Engineer: A tryptophan on a strand marks this site on the target, a virulence factor domain-containing protein.

The target sequence is: MAEVTVVFWRDIPAQVIVGKGRRGAKVQLTERFEQAIDRCAMKIGAKDADAYLAEWRKAPPYEAEGEQEDVARREAARLEAEYDTERLKALIASDGWAKA

The starting nanobody is: QVQLVESGGALVQPGGSLRLSCAASGFGDFFSSSRWYRQAPGKEREWVATISPVGGGTAYEDSVKGRFTISRDDARNTVYLQMNSLKPEDTAVYYCAKVDIDPEELELDISWGQGTQVTVSS

Analyst: That is target W56, met by binder F30 and F31 in CDR1 and I101 and L106 in CDR3. CDR2 faces a target helix carrying E34, D38 and M42, while binder R35 hydrogen-bonds to the backbone of target G45, A46 and K47. All structures and outcomes here are computed, not measured.

Engineer: How does the binder fare with F31→K/T50→Y/L106→Y, one mutation per CDR?

Analyst: Predicted affinity decreases sharply. Originally F31 and L106 touch target W56, and T50 bonds to the backbone of target A46. The mutant cannot be placed reliably, so no single cause emerges.

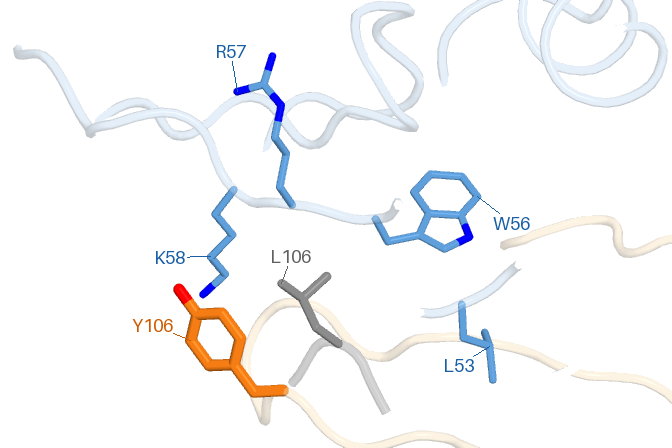
L106→Y beside target W56 and R57, with the old side chain gray, the new one orange and target residues blue. These views use one predicted model apiece and draw its polar contacts as dashes; some don't hold up in repeat predictions, and the text doesn't count them.

Engineer: What about S52→N in CDR2?

Analyst: It is inferior by the score. Both side chains hydrogen-bond to target D38 and touch target M42, so the contacts don't explain the loss.

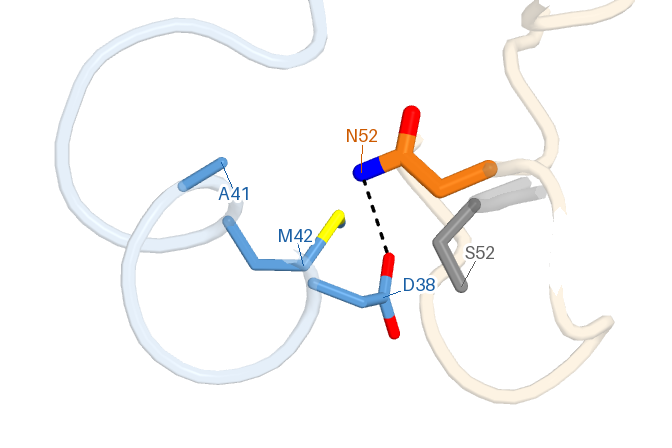
S52→N beside target D38, A41 and M42.

Engineer: And P103→L in CDR3?

Analyst: Predicted affinity increases, making this mutant the incumbent, the design to beat. Proline only grazes the target, whereas leucine lies against target V7, Q15 and W56. Its longer hydrophobic reach probably outweighs binder F30 losing target Q15 and W56.

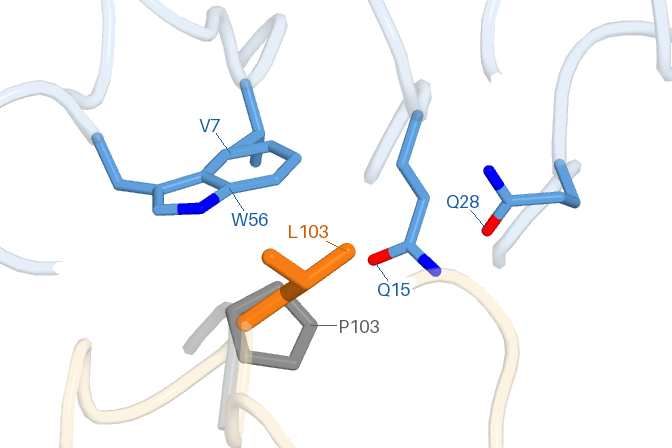
P103→L beside target V7, Q15 and W56.

Engineer: What does S52→T/A59→P/L103→F do?

Analyst: Predicted affinity is lower. F103 keeps leucine's partners, T52 bonds to target D38, and P59 meets target A46. However, binder R35 and framework W47 lose bonds to the backbone of target K47 and A46 respectively, which may be the cost.

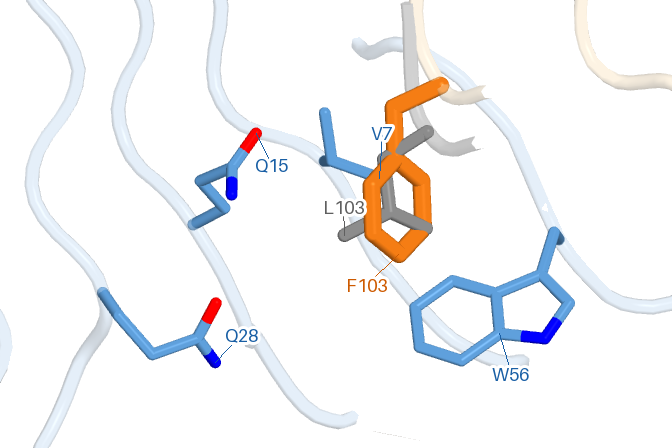
L103→F near target V7, Q15 and W56.

Engineer: How about L108→V in CDR3?

Analyst: Predicted affinity decreases. Leucine spans target A49, D50 and L53, but valine reaches only L53. It seems too short to cover this helix.

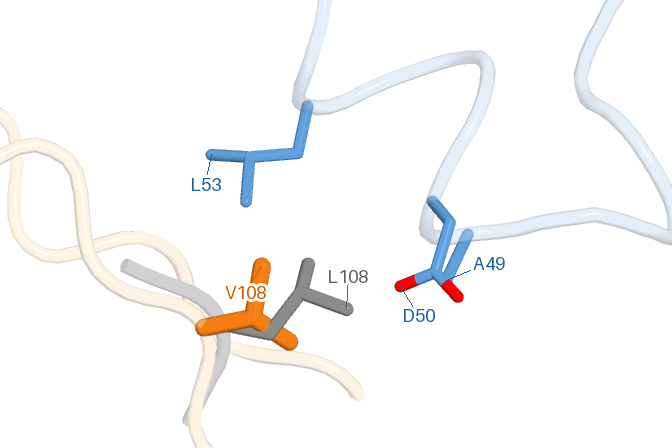
L108→V beside target A49, D50 and L53.

Engineer: And V54→Q/L108→Q, in CDR2 and CDR3?

Analyst: The pair is inferior by the score. Position 54 keeps target E31 and E34 but loses Q35 and D38, while position 108 loses target D50. Flexible, polar glutamines may pack less snugly, though their effects can't be separated.

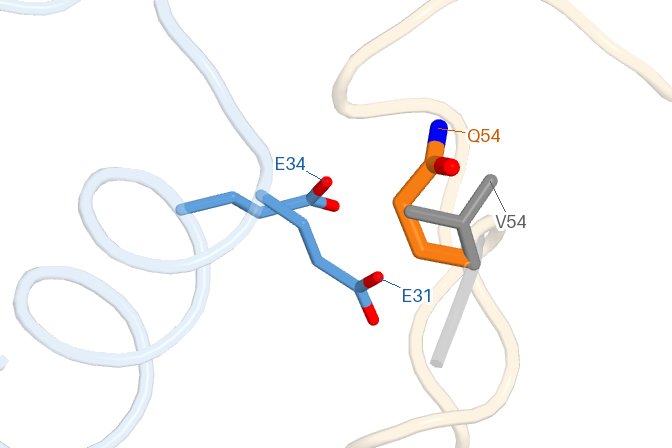
V54→Q near target E31 and E34, with the old binder overlaid on the new pose.

Engineer: What about V54→Y?

Analyst: Predicted affinity is essentially unchanged, so valine stays. Tyrosine keeps the contacts with target E31, E34, Q35 and D38, and its added hydrogen bond to E34 brings no evident benefit.

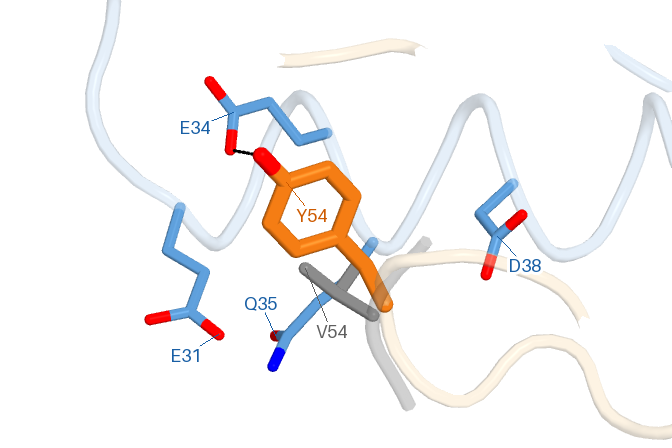
V54→Y beside target E31, E34, Q35 and D38.

Engineer: And the combination F31→K/V54→Y/L106→F?

Analyst: It is about level by the score and isn't adopted. K31 abandons phenylalanine's contacts with target A14, E34, I37 and W56. Y54 keeps valine's partners, while F106 adds target V7 and K58, possibly compensating.

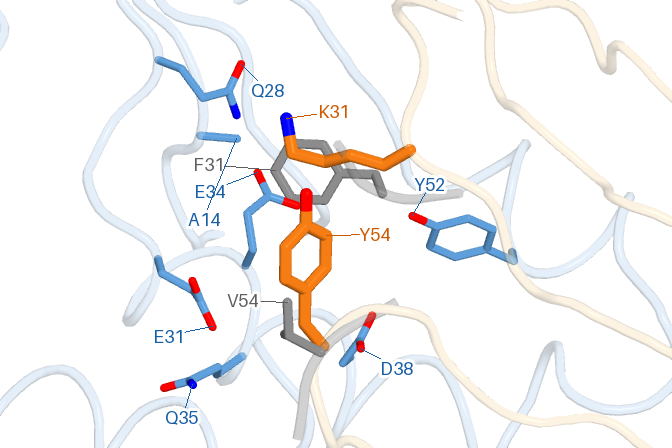
V54→Y and F31→K near target A14, E31, E34 and D38.

Engineer: What happens with L106→I?

Analyst: Predicted affinity holds about steady, and leucine stays. Isoleucine retains target W56 and trades target R57 for K58, suggesting some freedom in hydrophobic shape here.

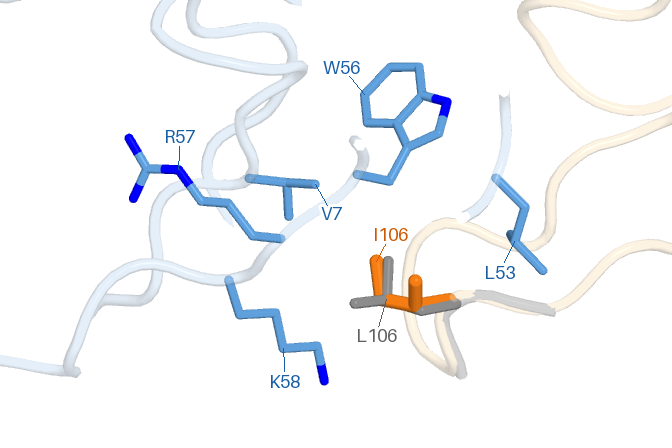
L106→I beside target W56, R57 and K58.

Engineer: How about S32→R/S52→T, in CDR1 and CDR2?

Analyst: Predicted affinity is lower. R32 turns a faint contact with target E34 into a salt bridge, and T52 bonds to target D38, but binder P53 loses that aspartate. New polar contacts may not repay the cost of shedding water.

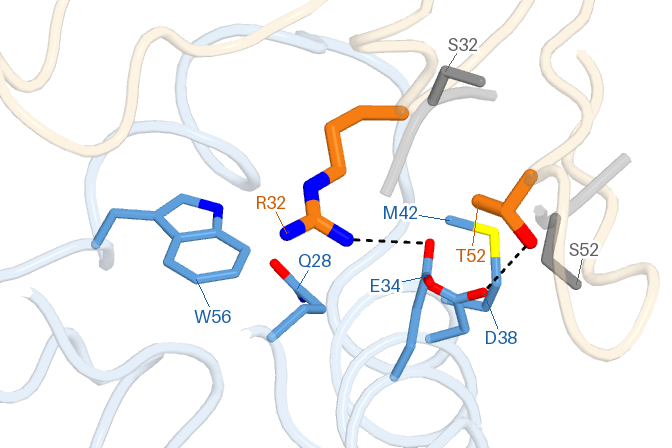
S52→T and S32→R near target E34, D38, M42 and W56.

Engineer: And F31→I/R35→K/L106→Y?

Analyst: It is far inferior by the score, with no dependable pose. Lysine may be unable to reproduce R35's bonds to the target loop. Yet both mutants that can't be placed share L106→Y, so the blame is uncertain.

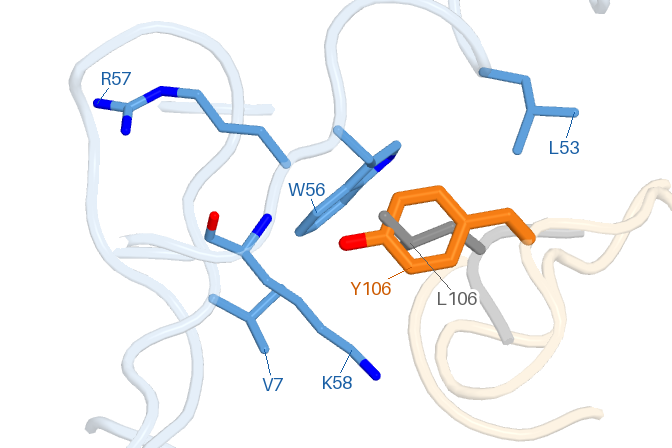
L106→Y near target V7, W56, R57 and K58.

Engineer: What about S33→Q/S52→G/G57→A, across CDR1 and CDR2?

Analyst: Predicted affinity is higher, and all three join the incumbent. Q33 reaches target Y52, where serine had no stable contact. G52 largely withdraws from target M42, while A57 settles against target D38 and M42 and bonds to D38 through its backbone. Shrinking position 52 may let the loop seat better, but no mutation is isolated.

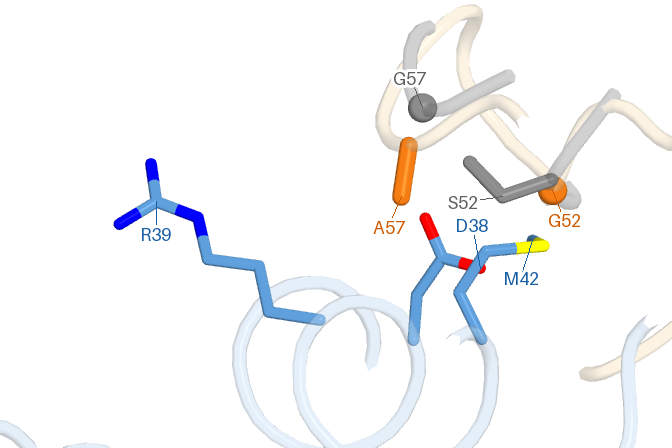
S52→G and G57→A beside target D38, R39 and M42.

Engineer: How does T50→I/L103→S compare?

Analyst: Predicted affinity decreases greatly. Isoleucine lacks the hydroxyl that bonds T50 to the backbone of target A46. S103 bonds to target Q15 but gives up target V7 and W56. Either loss could matter.

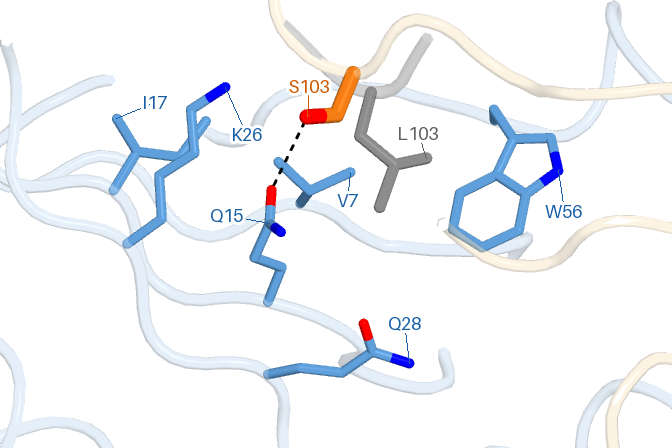
L103→S beside target V7, Q15 and W56.

Engineer: And F30→K/F31→G/E107→T?

Analyst: It roughly ties by the score, so the incumbent stands. K30 loses target Q28 and E34, G31 merely brushes E34, and position 107 remains marginal at target L53. The contacts don't explain why so much aromatic packing appears dispensable.

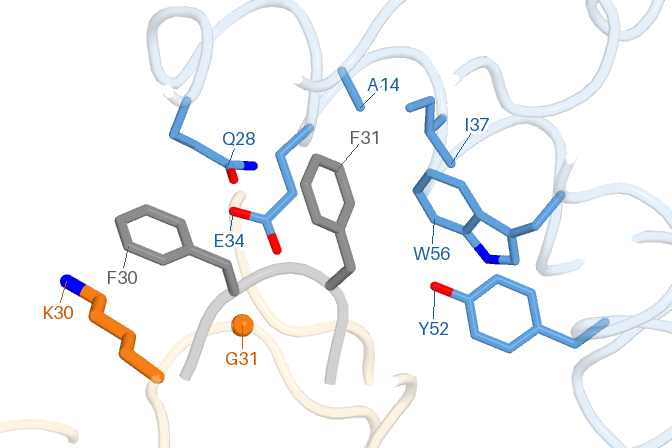
F31→G and F30→K near target Q28, E34, I37 and W56.

Engineer: What does Q33→F/G52→Y/L103→N do?

Analyst: Predicted affinity is much lower. F33 still touches target Y52, and the binder's new tyrosine gains target D38, A41 and M42. N103 swaps leucine's packing for hydrogen bonds to target Q15 and K26. Losing that hydrophobic contact is a plausible cause, though bulk at binder position 52 may contribute.

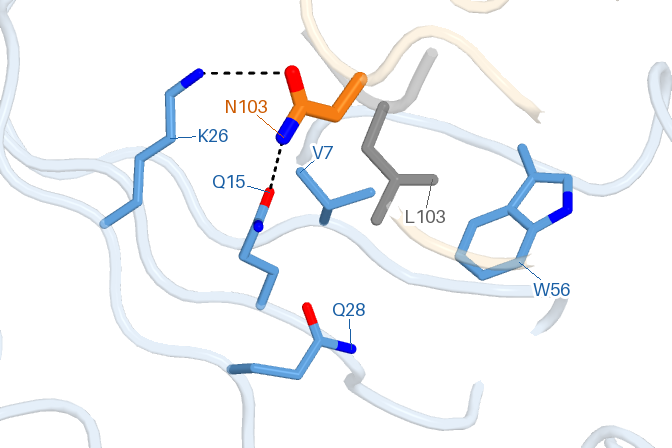
L103→N beside target V7, Q15, K26 and W56.

Engineer: How about P53→S/V99→L, in CDR2 and CDR3?

Analyst: This mutant is superior by the score and becomes the incumbent. Proline only rests against target E34 and D38, whereas serine, with a hydroxyl and a free backbone NH, hydrogen-bonds to both. L99 reaches target A49, which valine scarcely meets. Either or both could supply the gain.

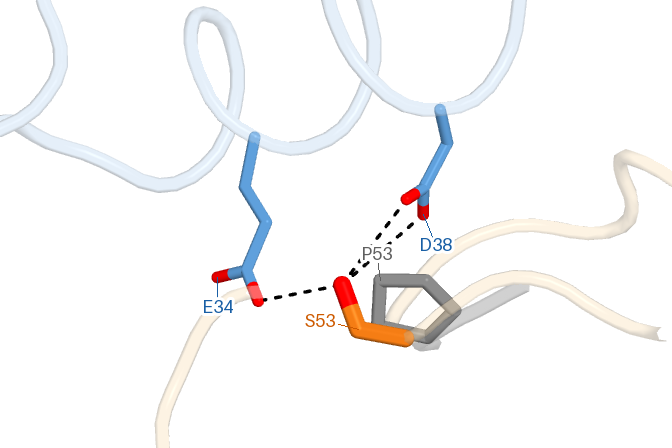
P53→S beside target E34 and D38.

Engineer: And I101→S/E107→Y/L108→V, all in CDR3?

Analyst: Predicted affinity decreases steeply. S101 nearly loses isoleucine's contact with target Y52 and W56, Y107 finds no lasting partner, and V108 loses target A49. Valine there is unfavorable alone, and uncovering the aromatic pair probably adds to the damage.

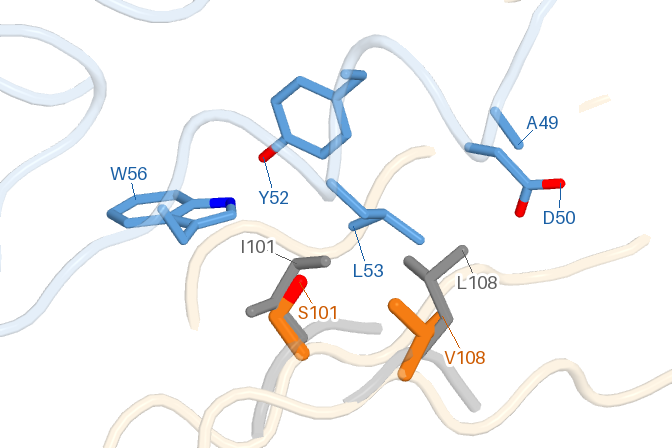
I101→S and L108→V near target A49, Y52, L53 and W56.

Engineer: What about Q33→L/A57→N?

Analyst: Predicted affinity is lower. L33 keeps target Y52, while N57 retains target D38 and R39 but loses M42. Alanine's methyl may suit methionine better than an amide does, though the leucine could also be responsible.

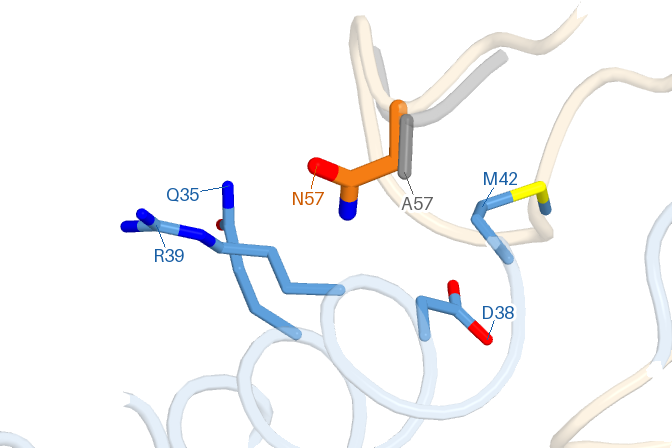
A57→N beside target D38, R39 and M42.

Engineer: How does R35→E/E104→D fare?

Analyst: It is far inferior by the score. D104 preserves the salt bridge to target K26 and the backbone bond to target K58. E35 loses arginine's bonds to target G45, A46 and K47, the likelier cause, since glutamate cannot donate to backbone carbonyls.

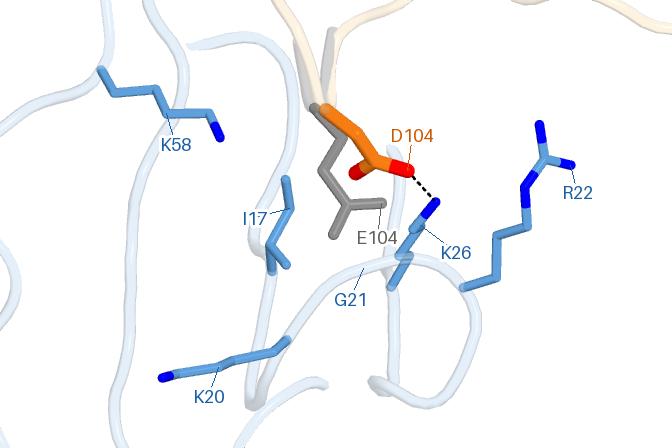
E104→D near target G21, K26 and K58.

Engineer: Which design comes out best overall?

Analyst: The one carrying S33→Q/S52→G/P53→S/G57→A/V99→L/P103→L. Its predicted affinity is far higher than the starting design's, and its interface is modelled with confidence.

Its sequence is: QVQLVESGGALVQPGGSLRLSCAASGFGDFFSQSRWYRQAPGKEREWVATIGSVGGATAYEDSVKGRFTISRDDARNTVYLQMNSLKPEDTAVYYCAKLDIDLEELELDISWGQGTQVTVSS

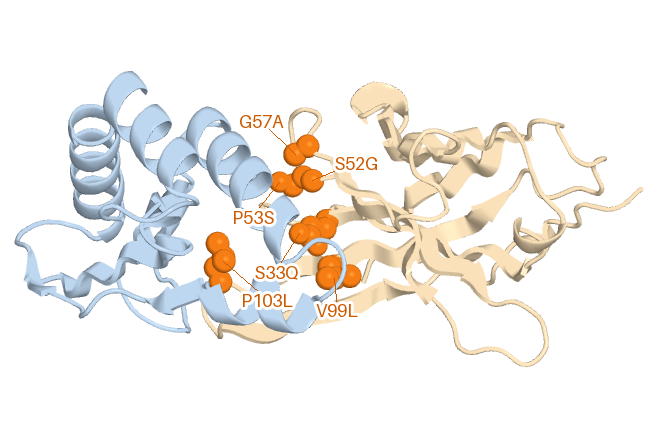
The whole final complex, with the target pale blue, the binder pale orange and side chains that differ from the start as orange spheres.

Engineer: So what does this target want from a binder?

Analyst: The predictions favor a hydrophobic CDR3. Single mutations support binder L103 against target V7, Q15 and W56, and binder L108 across target A49 and L53. Combined mutations suggest keeping binder I101 on the aromatic pair, and binder R35 and T50 as hydrogen-bond partners for the target loop's backbone. Along the helix bearing target D38 and M42, they favor small residues, binder G52, S53 and A57, which arrive alongside Q33 and L99.

Binder positions 30 and 31 look tolerant despite their contacts, 54 accepts tyrosine, and 106 accepts isoleucine. The predictions argue against shortening 108 and, with less certainty, against small polar residues at 101 or 103, an acid at 35, or enlarging 52. An extra hydrogen bond or salt bridge is not enough by itself to raise predicted affinity.